# Substitutions in a nanobody against a Lysobacter antitoxin protein

The target is the antitoxin Xre/MbcA/ParS-like toxin-binding domain-containing protein from Lysobacter ruishenii.

Target sequence: MDGADGTASEVAPGEVLAKAVGRAAAWLGLSDQELLQALELQAPSGELEAGSTAWHSALSLIHLAYRLEHLAGDQHGAQQWLRGSNVGLGRPPIERLVEPGGASALLDYTHTFYR

Starting nanobody, numbered sequentially along the chain: DVQLQESGGGLVQAGGSLRLSCAASGSIFWMIAIGWWRQAPGKEREFVARIETLEESELADSVKGRFTISIDSAENTLALQMNRLKPEDTAVYYCFAILDRQYWGQGTQVTVSS

The predicted pose of the binder on its target:
């Protein structure tokens, strides 16, 4: 009686996304506080509401991890990029990440910089 | 941002096996979901299998027990092992992935003769 085609046992996108962004945050070396700030949340959530600020920020953050692995070559490089000086941004990317809209802004920055 | 390319399709006799592969242009480690759909002539595209967050897999009832979905991290590929193939499995098989949106490959033809 297993669900078979995905519709009978469908996991809400918000629960899947919450797990995925947690994995991305851990990979990037974000503290719990940094993740909350990046998602603009006051407390951890096991489910992100579709269309919410946290939902959009989570998608951007996962996409950013994808970009950084490609651009930096590995996890260490990605973490160093986040915390090191950045001439184009004028400050370490982590400082922008934890501000409103930071994940999206950094993602846009990587598209402009790397192409 | 993500390009997907299927391979491994072909002609096989009923009862036979085929292994499909899907190569992605970037690391599939980050995909929220990755999997397979298929479309037979004159029919709507239908779900076959997927892996969510590289952890949970799900297969359609029609292929459960015969098909296996897997990820090869070293090769950065998604695979679909298809055993005990039936003529009803004849279709174009599409790889799909979800990152910021859905991405689809061009498809690979699988034909199962009786």
């Amino acid at each position: 009686m297993d669900g078979a085609d995905g519709t009978a046992s469908e996991v809400a996108p918000g629960e899947v996304l919450a797990k995925a962004v947690g994995r991305a945050a851990a990979w990037l070396g974000l503290s719990d506080q940094e993740l909350l700030q990046a998602l603009e949340l006051q407390a951890p959530s096991g489910e992100l509401e579709a269309g919410s600020t946290a939902w959009h920020s989570a998608l951007s953050l996962i996409h950013l991890a994808y970009r950084l692995e490609h651009l930096a070559g590995d996890q260490h490089g990605a973490q160093q990029w986040l915390r090191g000086s950045n001439v184009g941004l004028g400050r370490p990317p982590i400082e922008r990440l934890v501000e409103p809209g930071g994940a999206s802004a950094l993602l846009d920055y990587t598209h402009t910089f790397y192409r | 941002d993500v390009q997907l390319q299927e391979s491994g399709g072909g002609l096989v006799q009923a009862g036979g096996s085929l292994r499909l592969s899907c190569a992605a242009s970037g690391s599939i480690f980050w995909m929220i979901a990755i999997g397979w759909w298929r479309q037979a002539p004159g029919k709507e595209r239908e779900f076959v299998a997927r892996i969510e967050t590289l952890e949970e897999s799900e297969l359609a009832d029609s292929v459960k027990g015969r098909f296996t979905i897997s990820i090869d991290s070293a090769e950065n590929t998604l695979a679909l092992q298809m055993n005990r193939l039936k003529p009803e499995d004849t279709a174009v098989y599409y790889c799909f992935a979800i990152l910021d949106r859905q991405y689809w490959g061009q498809g690979t033809q699988v034909t199962v003769s009786s």

Every structure and binding outcome here comes from computation, not measurement.

## Variant 1: W to F at position 30

The binder's W30, in CDR1, rests against target A24, W27, A65 and Y66 and hydrogen-bonds to target E69. What does a smaller aromatic ring do here?

Result: Predicted binding is stronger, and this becomes the working design. F30 gives up the hydrogen bond and A24 but touches target W27, A65, Y66 and E69. The pose shifts, bringing binder F29 against target W27. The compact ring probably fits this largely hydrophobic patch better.

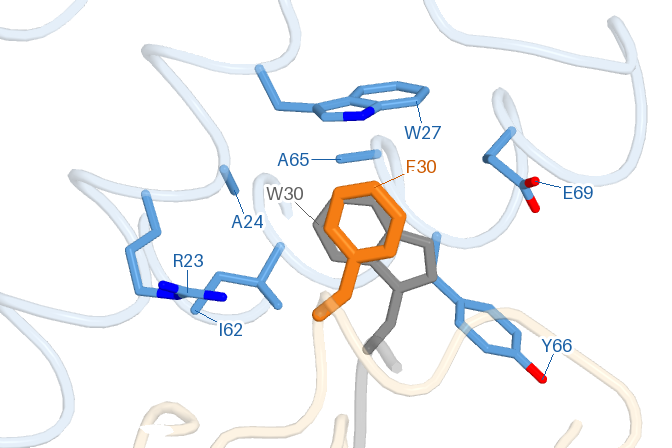
W to F at position 30 near target W27, A65, Y66 and E69, with the old side chain gray, the new one orange and target residues blue. Throughout, dashed lines are the polar contacts of just the one model drawn; some don't hold up in repeat predictions, and the text doesn't count them.

## Variant 2: F to H at position 30, L to D at position 99

Binder F30 sits among target W27, A65, Y66 and E69, while L99, in CDR3, meets target I62, H63 and Y66. How do polar replacements fare?

Result: The variant ranks far worse and cannot be placed reliably on the target. Both substitutions put polar groups at greasy contacts, so either could be responsible.

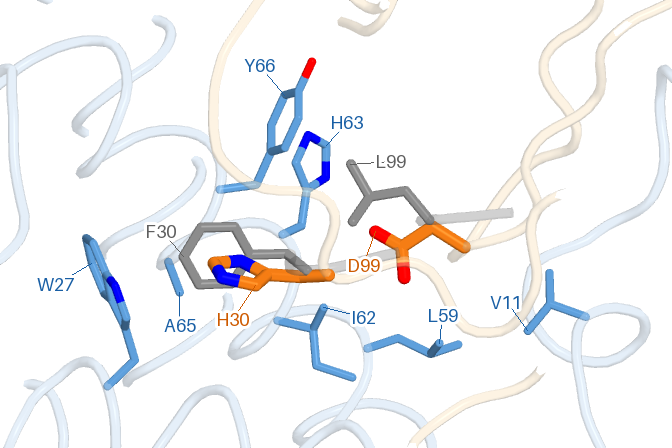
F to H at position 30 and L to D at position 99, laid onto the earlier pose near target W27, I62, H63 and Y66.

## Variant 3: A to E at position 33, Q to R at position 102

Binder A33 has no consistent target contact. Q102, in CDR3, touches target A4 and hydrogen-bonds to the backbone of target G3 and A4. What follows from adding charges?

Result: A predicted gain, and both substitutions join the working design. E33 still has no consistent partner, and R102 only grazes target D5, A8 and V11. Arginine may suit the target's acidic N-terminal stretch, but neither substitution can be credited alone.

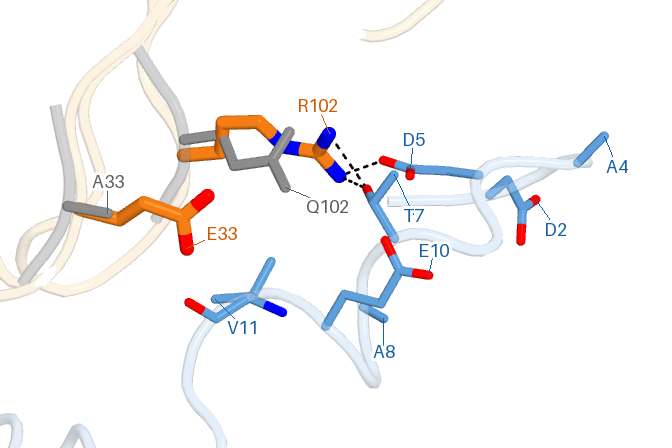
Q to R at position 102 and A to E at position 33, with target A4, D5, A8, E10 and V11.

## Variant 4: G to W at position 26, E to I at position 33

Binder G26, in CDR1, makes a backbone hydrogen bond to target Y66, and E33 has no regular contact. What do hydrophobic side chains bring?

Result: The pair is expected to reduce affinity sharply. W26 leans on target Y66, and I33 brushes target P13 and V16. The pose moves: binder E56 gains a salt bridge to target K19, but binder D1 loses its links to target H63 and R67, and binder V2 leaves Y66. Bulk at 26 may displace the binder's N-terminus, though I33 could also contribute.

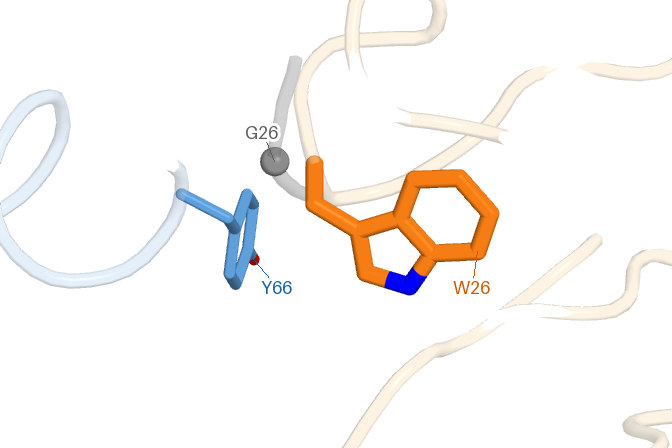
G to W at position 26 beside target Y66.

## Variant 5: T to A at position 53

Binder T53, in CDR2, lies against target K19 and A20. What happens when it is trimmed?

Result: This variant scores above the working design and replaces it. A53 makes only light contact with target V16, K19, A20 and R23. Removing threonine's branch may let the loop settle more comfortably against this helix.

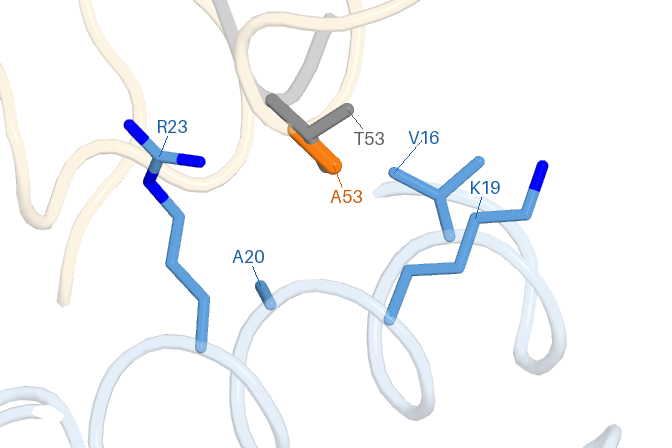
T to A at position 53 near target V16, K19, A20 and R23.

## Variant 6: A to G at position 53, L to F at position 99

Binder A53 skims target V16, K19, A20 and R23, and L99 contacts target I62, H63 and Y66. How does shrinking one and enlarging the other work out?

Result: Predicted binding is much weaker. F99 keeps leucine's partners, and the backbones of binder G53 and M31 hydrogen-bond to target R23. However, the pose shifts and binder D1 loses its bonds to target H63, Y66 and R67. The larger ring may push the binder out of position, or glycine may loosen CDR2.

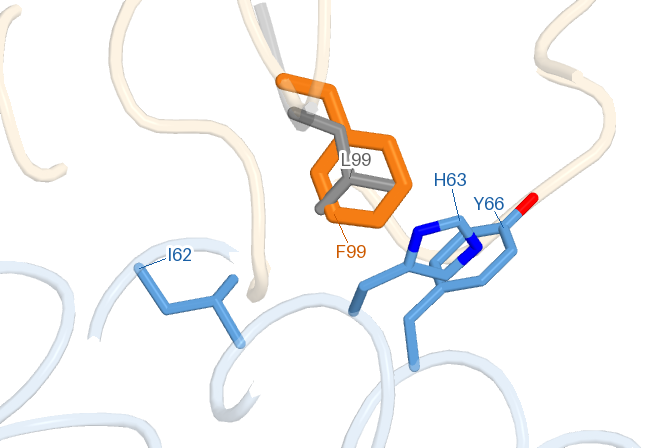
L to F at position 99 against target I62, H63 and Y66.

## Variant 7: F to W at position 29, D to T at position 100

Binder F29 lies against target R23 and W27, and D100 against target H63. What do a larger ring and an uncharged side chain do?

Result: The variant ranks worse. Both new residues keep the old partners, and binder A53 gains contact with target K19. Binder D1 loses its bonds to target Y66 and R67, and binder M31 leaves Y66. Those losses may explain the decline, but cannot be assigned to either substitution.

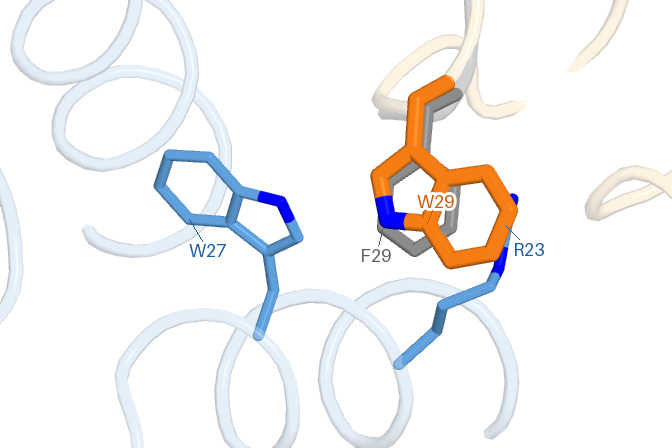
F to W at position 29 beside target R23 and W27.

## Variant 8: F to I at position 30

The ring of binder F30 meets target W27, A65, Y66 and E69. Can a branched aliphatic side chain take its place?

Result: A large predicted loss, with no dependable binding arrangement. Greasiness alone seems insufficient. Since tryptophan and phenylalanine both give a defined interface, the site probably wants a flat, hydrophobic ring.

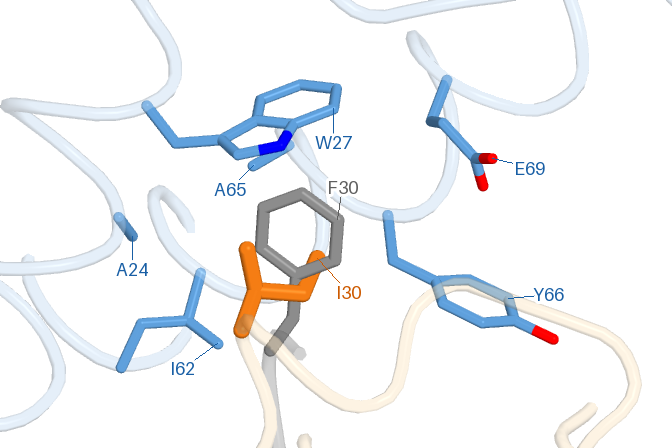
F to I at position 30, with target W27, A65, Y66 and E69.

## Variant 9: F to W at position 29, E to T at position 52

Binder F29 touches target R23 and W27, while E52, in CDR2, touches target V16. How does this pairing compare?

Result: It scores below the working design. Both positions keep their partners, and the backbones of binder W29 and M31 hydrogen-bond to target R23. Binder L54 moves from target R23 to V16, binder E55 loses its salt bridge to target K19, and binder D1 loses its backbone bond to target Y66. Tryptophan, shared with variant 7, is the likelier cause.

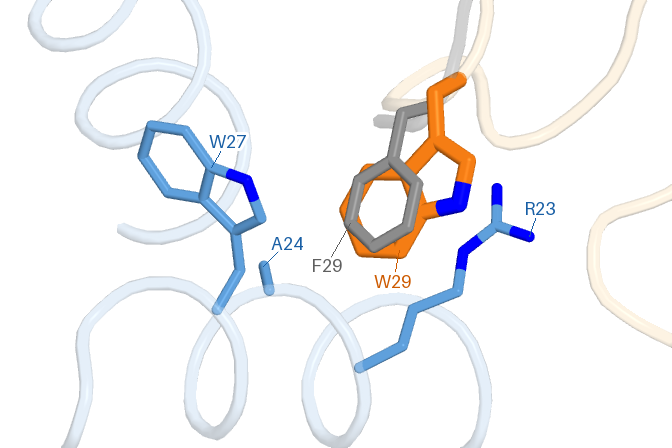
F to W at position 29 near target R23, A24 and W27.

## Variant 10: S to N at position 27, L to F at position 99

Binder S27 lightly touches target Y66 and E69, and L99 sits against target I62, H63 and Y66. What comes of enlarging both?

Result: Predicted affinity falls steeply. The new residues keep the same neighbors, but binder D1 loses its links to target H63 and R67, and binder G26 its bond to target Y66. The resemblance to variant 6 suggests that F99 is too bulky, although it is never tested alone.

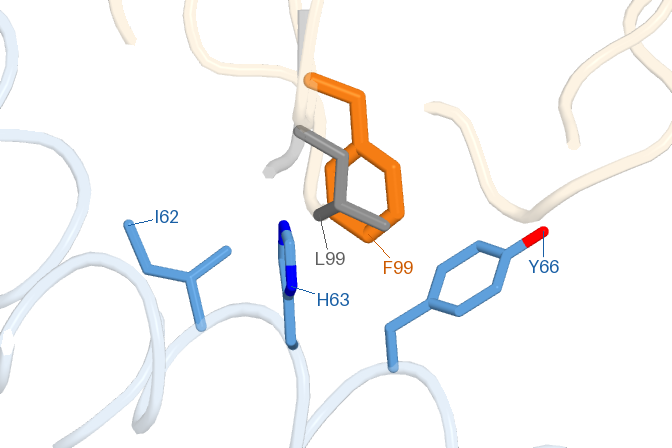
L to F at position 99, with target I62, H63 and Y66.

## Variant 11: L to N at position 99

Binder L99 makes nonpolar contact with target I62, H63 and Y66. How does a polar residue of similar size perform?

Result: It ranks far below the working design. N99 hydrogen-bonds to target H63 but gives up leucine's packing, and binder D1 loses its backbone bond to target Y66. The new bond apparently cannot repay the lost hydrophobic contact.

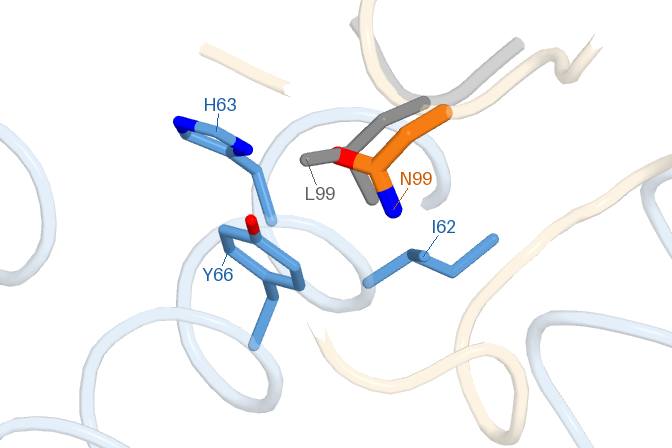
L to N at position 99 near target I62, H63 and Y66.

## Variant 12: I to Y at position 32

Binder I32, in CDR1, nestles against target L17 and I62. What does a long aromatic side chain do?

Result: Much weaker binding is predicted. Y32 reaches target V11, A12, V16, L17, A20 and L59, and binder R102 forms a salt bridge with target D5. Yet position 32 leaves target I62, and binder M31 leaves target Y66. A snug fit seems to matter more than broad contact.

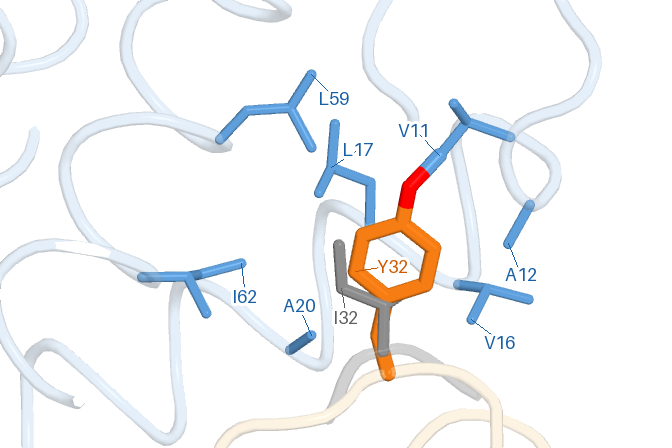
I to Y at position 32 among target V11, V16, L17, L59 and I62.

## Variant 13: G to V at position 26, Y to S at position 103

The backbone of binder G26 hydrogen-bonds to target Y66, while Y103 has no lasting target contact. What is the effect of changing both?

Result: The predicted loss is large. V26 touches target Y66, S103 remains uninvolved, and the pose shifts, stripping binder D1 of its bonds to target H63, Y66 and R67. As in variant 4, a side chain at 26 may crowd the binder's N-terminus, though losing Y103 could also unsettle CDR3.

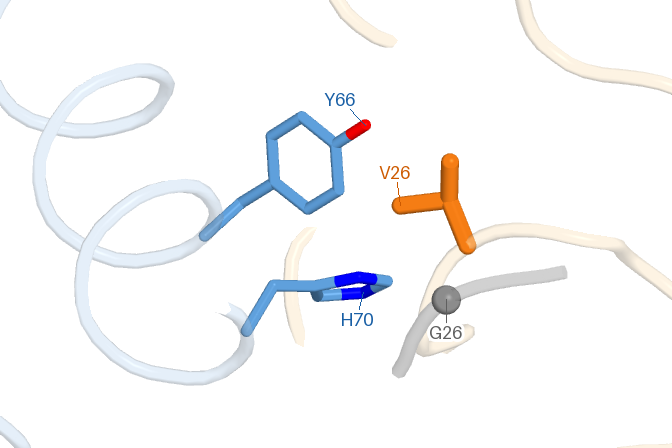
G to V at position 26 near target Y66 and H70.

## Variant 14: E to T at position 52

Binder E52 rests against target V16. What does threonine do on its own?

Result: Predicted binding is about the same, and E52 stays. T52 still touches target V16. Binder E55 loses its salt bridge to target K19, while binder L54 trades target R23 for V16 and K19, and binder M31 gains a backbone bond to R23. These changes seem to cancel, which points to W29 as the cost in variant 9.

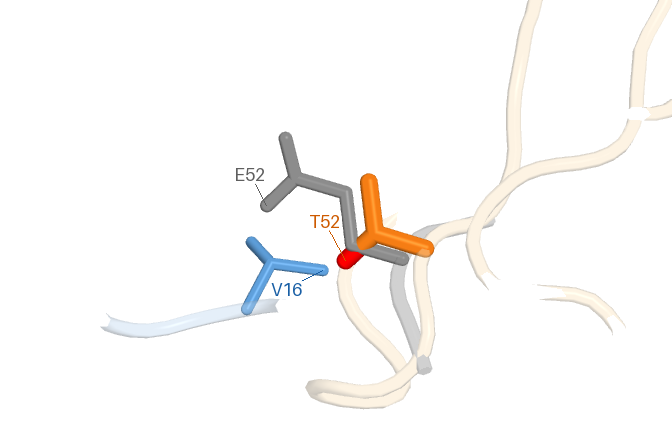
E to T at position 52 beside target V16.

## Variant 15: E to Q at position 58

Binder E58, in CDR2, has no persistent target contact. Does its charge matter?

Result: The variant ranks level with the working design, which is kept. Q58 also finds no regular partner, so the charge here probably matters little.

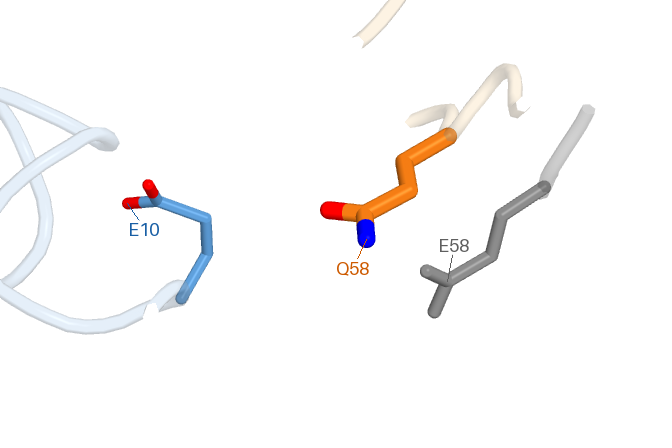
E to Q at position 58, with target E10.

## Variant 16: L to P at position 99

Binder L99 fits against target I62, H63 and Y66. How does a short, rigid residue fare?

Result: Proline is expected to reduce affinity greatly. It only skims target L59 and H63. In the shifted pose, binder S27 meets target Y66 and binder I32 meets target A12 and V16, but binder D1 loses its bonds to target H63, Y66 and R67. Proline probably lacks leucine's reach and may distort CDR3.

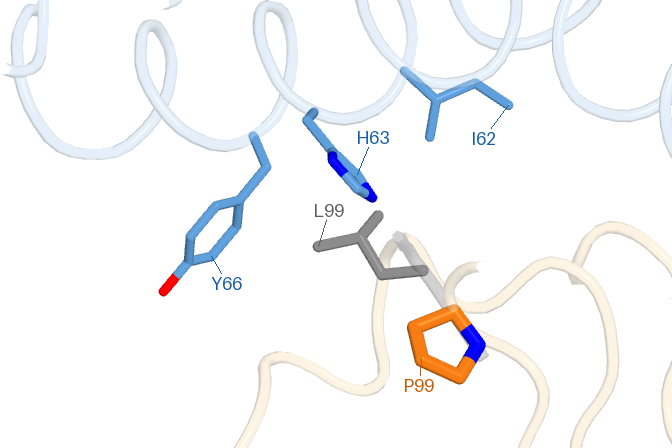
L to P at position 99 near target I62, H63 and Y66.

## Variant 17: I to L at position 32

Binder I32 contacts target L17 and I62. What happens with the same atoms branched differently?

Result: Predicted binding is weaker, and I32 stays. L32 touches target V16, L17 and A20 but, like tyrosine, misses I62. Isoleucine's shape seems best suited to spanning target L17 and I62.

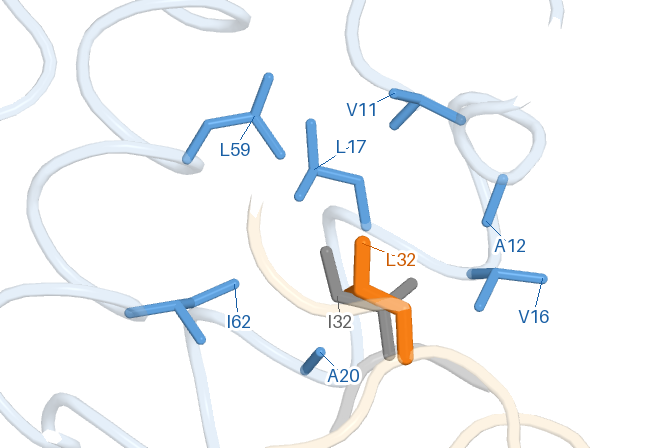
I to L at position 32 among target V16, L17, A20 and I62.

## The final design

The best design is variant 5, carrying W to F at position 30, A to E at position 33, T to A at position 53 and Q to R at position 102. It ranks far better than the start, with a confidently predicted interface.

Final sequence: DVQLQESGGGLVQAGGSLRLSCAASGSIFFMIEIGWWRQAPGKEREFVARIEALEESELADSVKGRFTISIDSAENTLALQMNRLKPEDTAVYYCFAILDRRYWGQGTQVTVSS

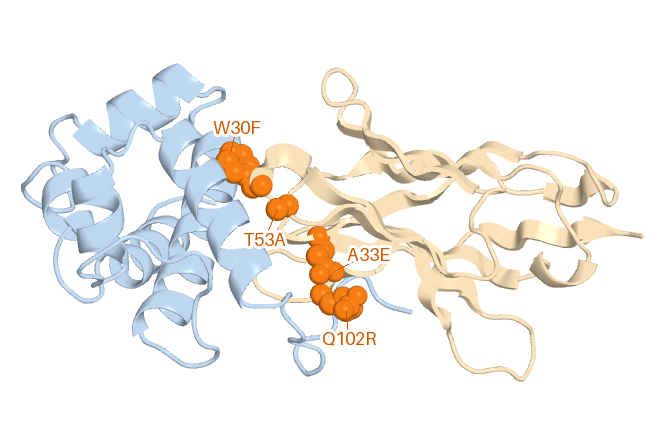
The final complex, with the target pale blue, the binder pale orange and side chains that differ from the start as orange spheres.

## What this target wants from a binder

The predictions favor closely fitting hydrophobic side chains on the target's helices. Binder position 30 does best with phenylalanine against target W27, A65, Y66 and E69. Position 99 favors leucine against target I62, H63 and Y66, position 32 isoleucine between target L17 and I62, and position 29 phenylalanine against target R23 and W27.

Around this core, binder D1 bonds to target H63, Y66 and R67, links that many weaker-ranking variants lose. Keeping glycine at binder position 26 appears to protect them. Alanine is favored over threonine at 53. The final model also pairs binder E55 with target K19 and binder R102 with target E10, though neither salt bridge is shown to be essential. Positions 52 and 58 tolerate the substitutions tried.

The predictions argue against an aliphatic replacement at binder position 30, polar residues or proline at 99, reshaping 32, and probably extra bulk at 26, 29 or 99. Added contacts offer little predicted benefit when they displace the core ones.